The target was DNA polymerase III subunit chi from a Candidatus Competibacteraceae bacterium.

Target sequence: MPDHKENGRALLACRLADKAYRLGHTVYLFTASEPQAMALDDLLWTFRQDSFVPHERYPIASEDGSPVLIGTAPPVEVNAQVLINCTEALPAGFEHYERIVELVDSKTEVLAKSRERFRQYRDQGFAPETHKL

Starting nanobody, numbered sequentially along the chain: QVQLVESGGGSVQPGESLRLSCQASGRIADMNYVAWYRQAPGKQRELVARIFSSGRTEYGDSAWGRFTISRDNTRNTVYLQMTSLNVEDTAVYYCNGSRPRPGGRIGFEEYWGRGTQVTVSS

Predicted starting complex, target first:
Amino acid sequence: MPDHKENGRALLACRLADKAYRLGHTVYLFTASEPQAMALDDLLWTFRQDSFVPHERYPIASEDGSPVLIGTAPPVEVNAQVLINCTEALPAGFEHYERIVELVDSKTEVLAKSRERFRQYRDQGFAPETHKL
Amino acid sequence: QVQLVESGGGSVQPGESLRLSCQASGRIADMNYVAWYRQAPGKQRELVARIFSSGRTEYGDSAWGRFTISRDNTRNTVYLQMTSLNVEDTAVYYCNGSRPRPGGRIGFEEYWGRGTQVTVSS
């Protein structure tokens, strides 16, 4: 069951990053672990045969970097327009991002686990963009 | 380096309107967002309104429906138009902004103004 949720989360994250990139936005895919970051990095090359999303792992070596960055660093340390939260944690530094994208499991018990995070967003005056897995 | 300077505060009666201005020394077009916060005596600082580089806006609960944030890139100024003011709106209003750190993709620079007092009393 965890593998299915992670696969679905990863695929949705890739589609949303691709969409944001095609709209001309820079993206940070915030992940909980280096294995998760590696899996997303690999998946972005292959998730759609006709899609080409320029991306790389954070931290970058060059000044400009790719439009889509993937990493475990807190979002406050990464400059991008769209934050895609691939973790279950409140992403530190979310307030600096123009768009905050949350990936939420539609199952009732998992949605209930997200309630505290959304309360914290609301308490700080933010309304993240929610996408159901 | 960006400096944010608020103006337009003052004393008004309940029901009246007031427009605050936040002028930036740098280009506000380069800011990810500019926001207005307020802090009443003995209370925590709270979001009033925020405007992003895209033009998208967000409002705090206390401001929704009565206040409007807008941006004029030519004048490097962000405005907060406040209407239907009441005594609970008495506070120091602060301009706040954030921009990408120059060079590379590493973080943001955040700025705060000194604040401007708004007093609503009969």
């Amino acid at each position: 069951m965890p593998d299915h949720k992670e696969n679905g989360r990863a695929l949705l994250a890739c589609r949303l990053a691709d969409k944001a990139y095609r709209l001309g936005h820079t993206v940070y895919l915030f992940t909980a672990s280096e294995p998760q970051a590696m899996a997303l990095d690999d998946l972005l090359w292959t998730f759609r045969q006709d899609s080409f999303v320029p991306h790389e792992r954070y931290p970058i070596a060059s000044e400009d970097g790719s439009p889509v960055l993937i990493g475990t660093a807190p979002p406050v340390e990464v400059n991008a327009q769209v934050l895609i939260n691939c973790t279950e944690a409140l992403p530190a530094g979310f307030e600096h991002y123009e768009r905050i994208v949350e990936l939420v499991d539609s199952k009732t018990e998992v949605l209930a686990k997200s309630r505290e995070r959304f309360r914290q967003y609301r308490d700080q005056g933010f309304a993240p963009e929610t996408h159901k897995l | 380096q960006v400096q944010l300077v608020e103006s337009g505060g003052g004393s008004v009666q309940p029901g009246e309107s007031l427009r605050l201005s936040c002028q930036a020394s740098g280009r506000i077009a380069d800011m990810n967002y500019v926001a207005w916060y307020r802090q009443a005596p003995g209370k925590q600082r709270e979001l009033v309104a925020r405007i992003f580089s895209s033009g998208r806006t967000e409002y705090g609960d206390s401001a929704w429906g009565r206040f409007t944030i807008s941006r004029d890139n030519t004048r490097n100024t962000v405005y907060l138009q406040m209407t239907s003011l009441n005594v609970e709106d008495t506070a120091v209003y602060y301009c706040n902004g954030s921009r990408p750190r120059p060079g590379g993709r590493i973080g943001f620079e955040e700025y705060w103004g000194r604040g401007t007092q708004v007093t609503v009393s009969s």

All structures and binding outcomes described here were computed, not measured.

When it came to S53T/R105F, predicted binding got much worse. The binder's S53, in CDR2, had hydrogen-bonded to target E98. R105, in CDR3, had rested against target T26, I60, L69 and N79 and hydrogen-bonded to the backbone of S66 and N79. Phenylalanine lacks arginine's polar tip, a plausible cost, but the variant could not be placed reliably and neither substitution was isolated.

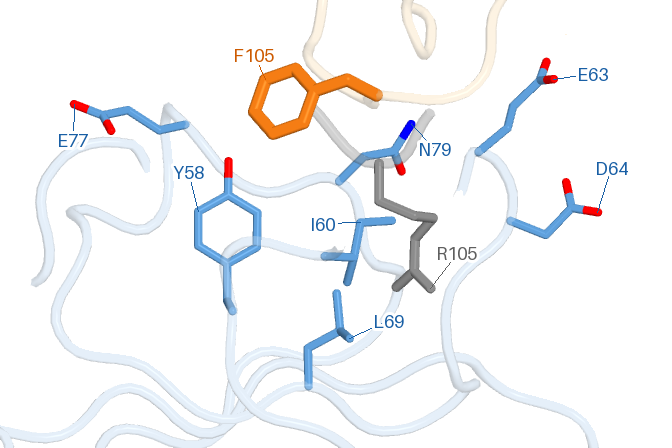
R105F, laid onto the earlier design's pose near target I60, L69 and N79, with the old side chain gray, the new one orange and target residues blue. Only one of the repeated predictions is pictured each time, with dashes for its possible hydrogen bonds; the text goes by what most predictions agree on, which may be fewer bonds.

For F52W/F108L, the predicted verdict was a severely impaired binder. F52, in CDR2, had touched target E98, while the CDR3 ring of F108 had lain against target V78, N79, H96 and Y97. Leucine may have filled that site poorly, though there was no dependable model of the complex to confirm it.

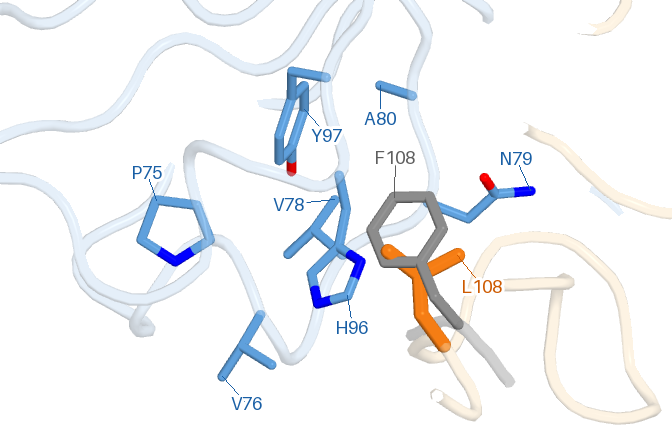
F108L beside target V78, N79, H96 and Y97.

With F52H/S98H introduced, binding was expected to weaken sharply. The design made the ring next to target E98 more polar and put a bulky side chain in place of CDR3's S98, which had hydrogen-bonded to target H96. Its placement was too uncertain to show which mattered.

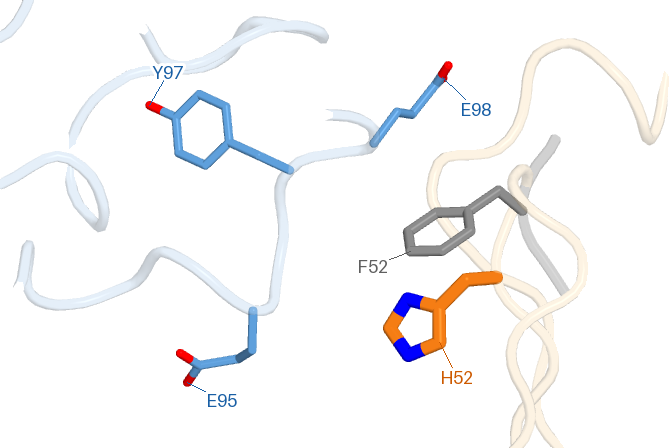
F52H beside target E95, Y97 and E98.

As for F52W/F108Y, predicted binding stayed about where it was. W52 spread across target H96, Y97, E98 and F126. Y108 kept the contacts with target V78, N79 and H96 and added hydrogen bonds to N79 and the backbone of A80. At target E98, binder R56 gained a salt bridge while S53 lost its hydrogen bond. This design differed from F52W/F108L only at 108, which suggested that an aromatic ring was important there. The starting nanobody remained the incumbent.

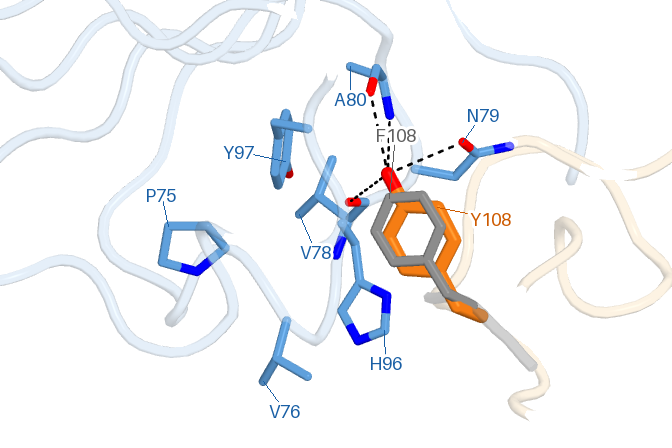
F108Y beside target V78, N79, A80 and H96.

The G107H variant was judged a far poorer binder in the prediction. G107, in CDR3, had formed a backbone-to-backbone hydrogen bond with target E77. So close an approach may have left little room for histidine, although no trustworthy pose emerged.

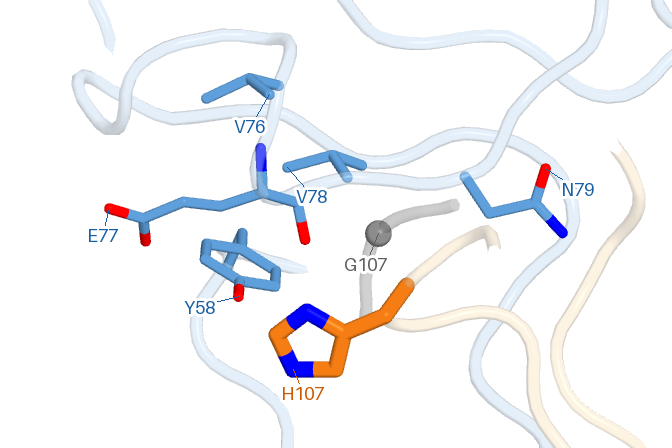
G107H beside target V76, E77, V78 and N79.

Once G107A was introduced, modelled binding weakened. A107 touched target E77, V78 and N79, but its backbone hydrogen bond shifted from E77 to V76. Despite some new contacts elsewhere, binder N32 and S53 lost their hydrogen bonds, and R105 left target T26. Even a methyl group apparently disturbed the loop's fit.

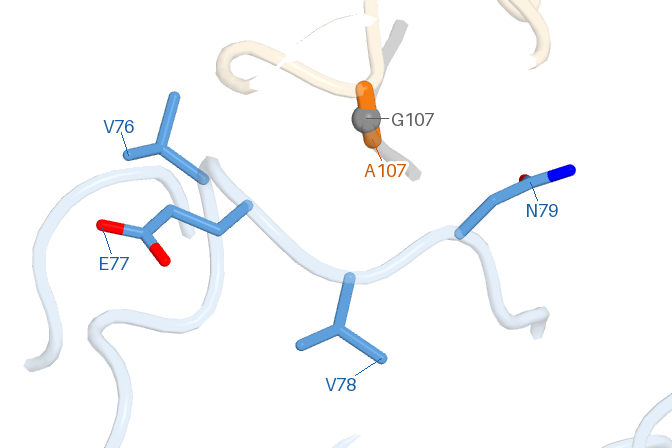
G107A beside target V76, E77, V78 and N79.

In the case of S98Y/R105N, predicted binding fell steeply, and the binder had no convincing position on the target. Tyrosine replaced the small serine bonded to target H96, and asparagine was probably too short to span R105's site from T26 to S66. Either could have been responsible.

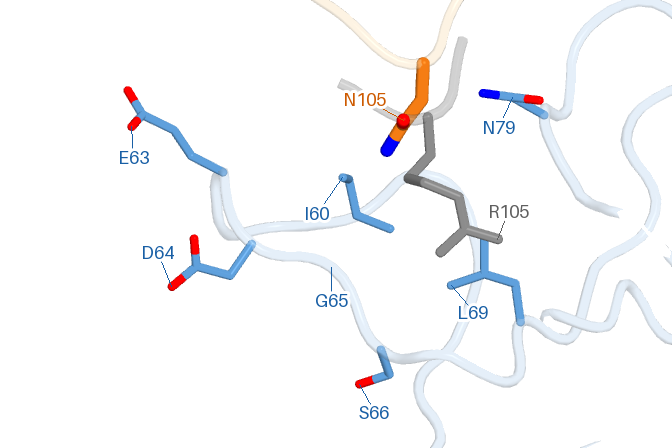
R105N beside target I60, S66, L69 and N79.

For E58L/G104R, the computed verdict was a greatly improved binder. E58, in CDR2, had only grazed target G125, F126 and A127, whereas L58 settled against G125 and F126, a surface that plausibly suited a hydrocarbon better than a carboxylate. In CDR3, G104 had merely brushed target E63, while R104 formed a backbone-to-backbone hydrogen bond with it and contacted target I60. Binder framework residues Y37 and L47 engaged target Q124, although R50 left target F126 and S53 lost its bond to target E98. The credit could not be divided, and the pair became the incumbent.

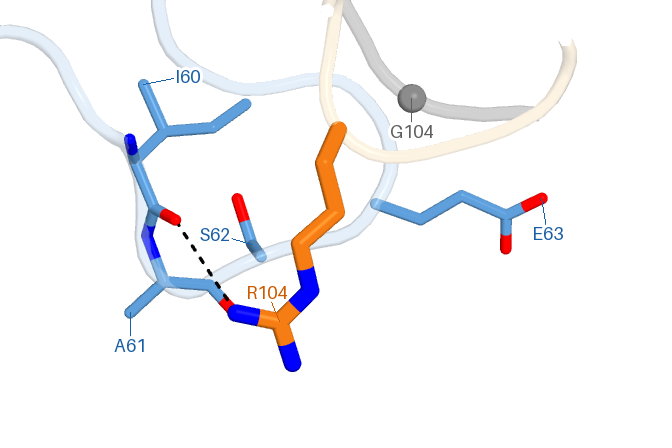
G104R beside target I60, A61, S62 and E63.

With R56Y/I106N added, binding was predicted to improve. Y56, in CDR2, stayed against target E98 but gave up arginine's hydrogen bond to its backbone. Position 106, in CDR3, only skimmed target Y58 and E77 before and after, so a polar residue may have suited its loose contact. Binder F108 gained a backbone hydrogen bond with target V76. Neither substitution was isolated, and both were carried forward.

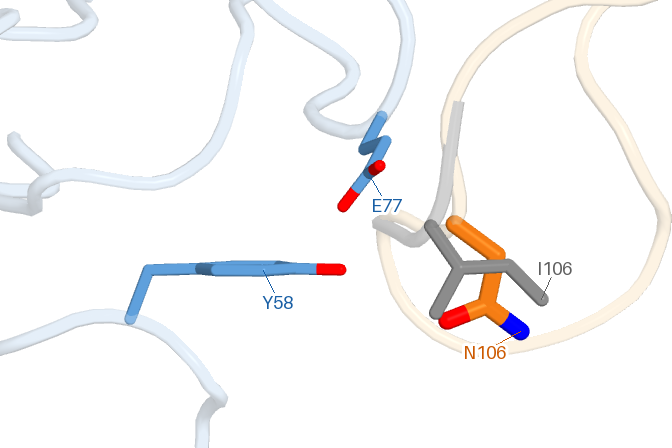
I106N beside target Y58 and E77.

When it came to F108I, predicted binding got much worse. I108 kept contact with target H96 but lost N79 and the backbone bond to V76. Binder R105 also lost packing against target I60 and N79, which new contacts elsewhere did not offset. A branched aliphatic side chain seemed unable to seat CDR3 as the flat ring had.

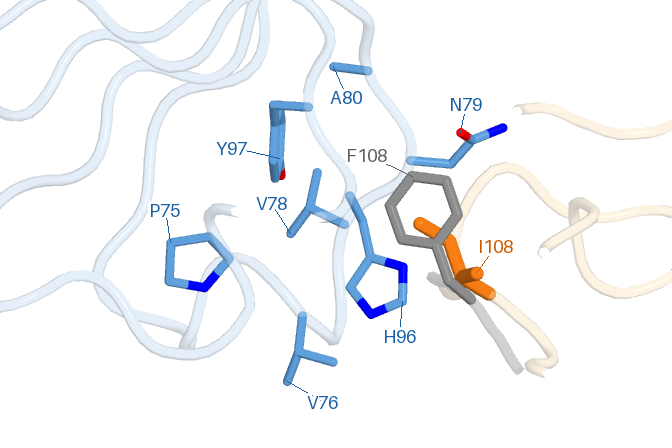
F108I beside target V76, N79 and H96.

The verdict on L58F was a binder predicted to be far weaker. L58 had touched target G125 and F126, but F58 reached only G125. Binder Y37 and L47 lost target Q124, and F52 lost target Y97. The larger, stiffer ring probably shifted this side of the nanobody.

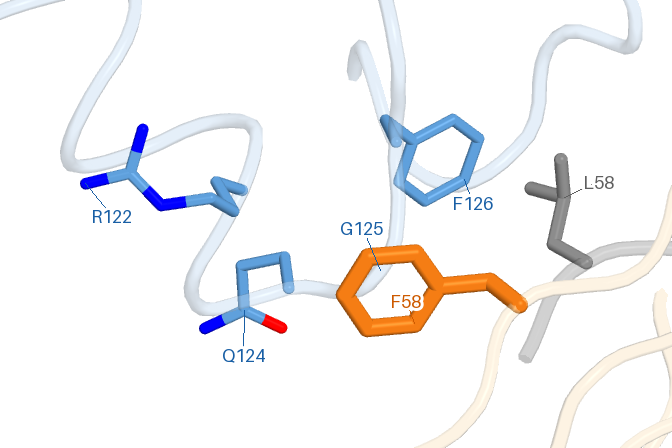
L58F beside target Q124, G125 and F126.

After Y56I was introduced, modelled binding improved. I56 lay against target E98 just as tyrosine had, so the contacts did not explain the gain. The position evidently needed neither a ring nor a positive charge, and this design became the incumbent.

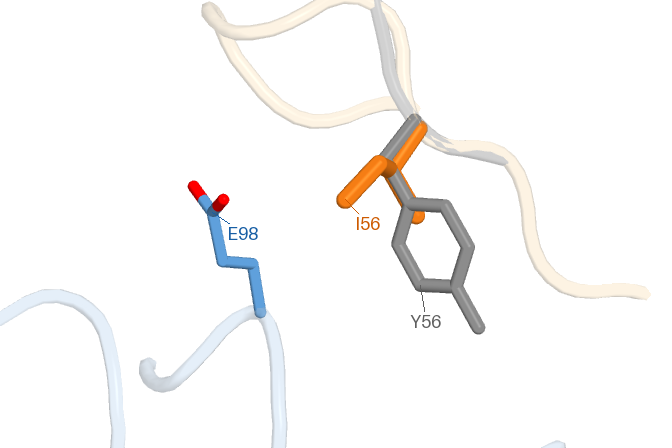
Y56I beside target E98.

As for L58Y/F108L, predicted binding dropped sharply. The binder's Y58 kept contact with target G125 and F126 and added a hydrogen bond to the backbone of target E98. L108 still touched target N79 and H96 but lost the backbone bond to V76. Either could have done the damage, since a ring at 58 and an aliphatic residue at 108 had each fared badly alone.

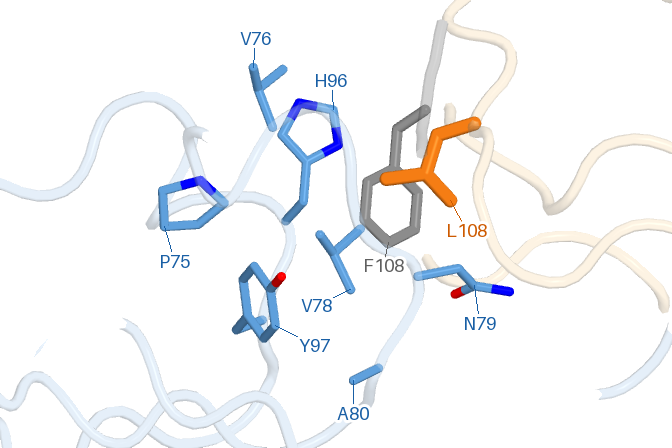
F108L beside target V76, N79 and H96.

For S54D/R105P, the prediction was a badly impaired binder. S54, in CDR2, had hydrogen-bonded to target E98, and aspartate put a like charge beside it. P105 touched target Y58, I60 and L69 but lost the hydrogen bonds to S66 and N79, as might be expected of a residue with no polar side chain or backbone NH. Both were plausible costs, and they were not separated.

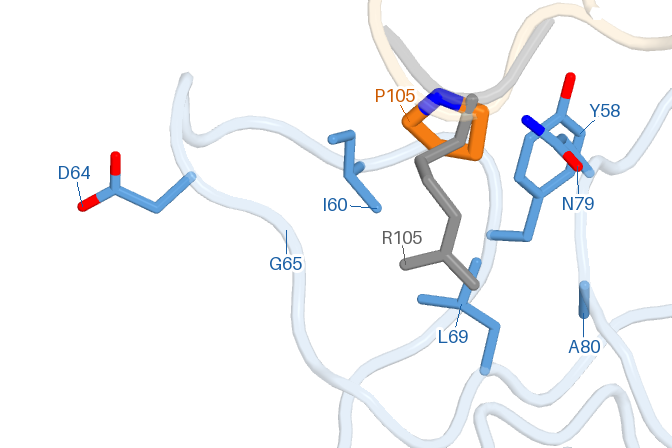
R105P beside target Y58, I60, L69 and N79.

With Y33W/F52Y introduced, binding was expected to weaken greatly. W33, in CDR1, kept Y33's contact with target H96 and added packing and a hydrogen bond at the adjacent E95. Y52 kept target Y97, E98 and F126 but lost H96. Binder R50, R105 and F108 also lost interactions with target Q124, T26 and V76, respectively. Enlarging both rings may have unsettled the wider interface, and the incumbent stood.

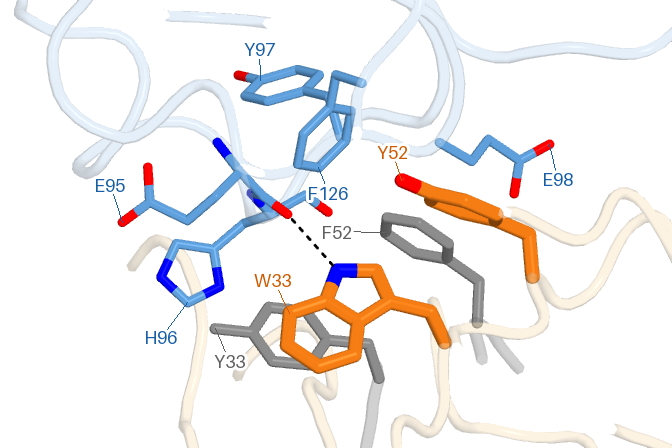
Y33W and F52Y beside target E95, H96, Y97, E98 and F126.

The best design overall carried R56I/E58L/G104R/I106N. It had a confidently modelled interface and was predicted to bind far better than the starting nanobody.

Final sequence: QVQLVESGGGSVQPGESLRLSCQASGRIADMNYVAWYRQAPGKQRELVARIFSSGITLYGDSAWGRFTISRDNTRNTVYLQMTSLNVEDTAVYYCNGSRPRPGRRNGFEEYWGRGTQVTVSS

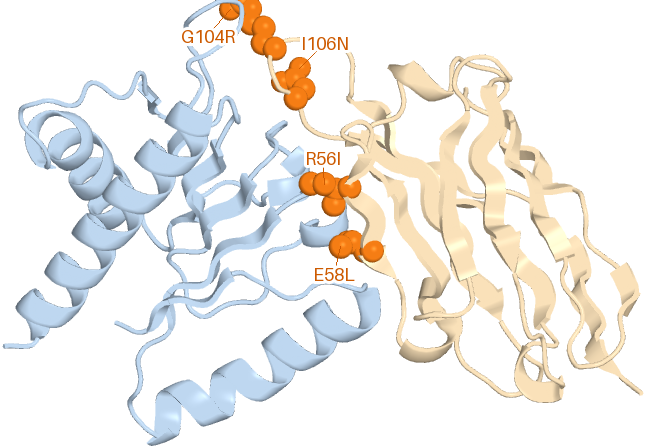
The final complex, with the target pale blue, the binder pale orange and side chains that differ from the start as orange spheres.

The predictions favored a CDR3 held closely along target V76 to N79, with glycine at binder position 107 and an aromatic ring at 108 against target N79 and H96. They also favored keeping R105, which combined packing against target T26, I60 and L69 with hydrogen bonds to S66 and N79. Every design lacking it fared badly, though each carried a second substitution. Binder N32, Y33, F52 and the small, polar S98 surrounded target H96.

In CDR2, the predictions favored medium-sized aliphatic residues: isoleucine at 56 against target E98, and leucine at 58 against target G125 and F126, with S54 supplying a neutral hydrogen bond to E98. Binder Y37, L47 and R50 met target Q124, and D61 formed a salt bridge with target R122. R104 and N106 belonged to favorable pairs, but their own contributions remained unknown.

The clearest things to avoid, by these predictions, were a side chain at 107, an aliphatic residue at 108 and a ring at 58. Evidence from paired substitutions also argued against bulk at 98, a negative charge at 54 and enlarging 33 and 52 together.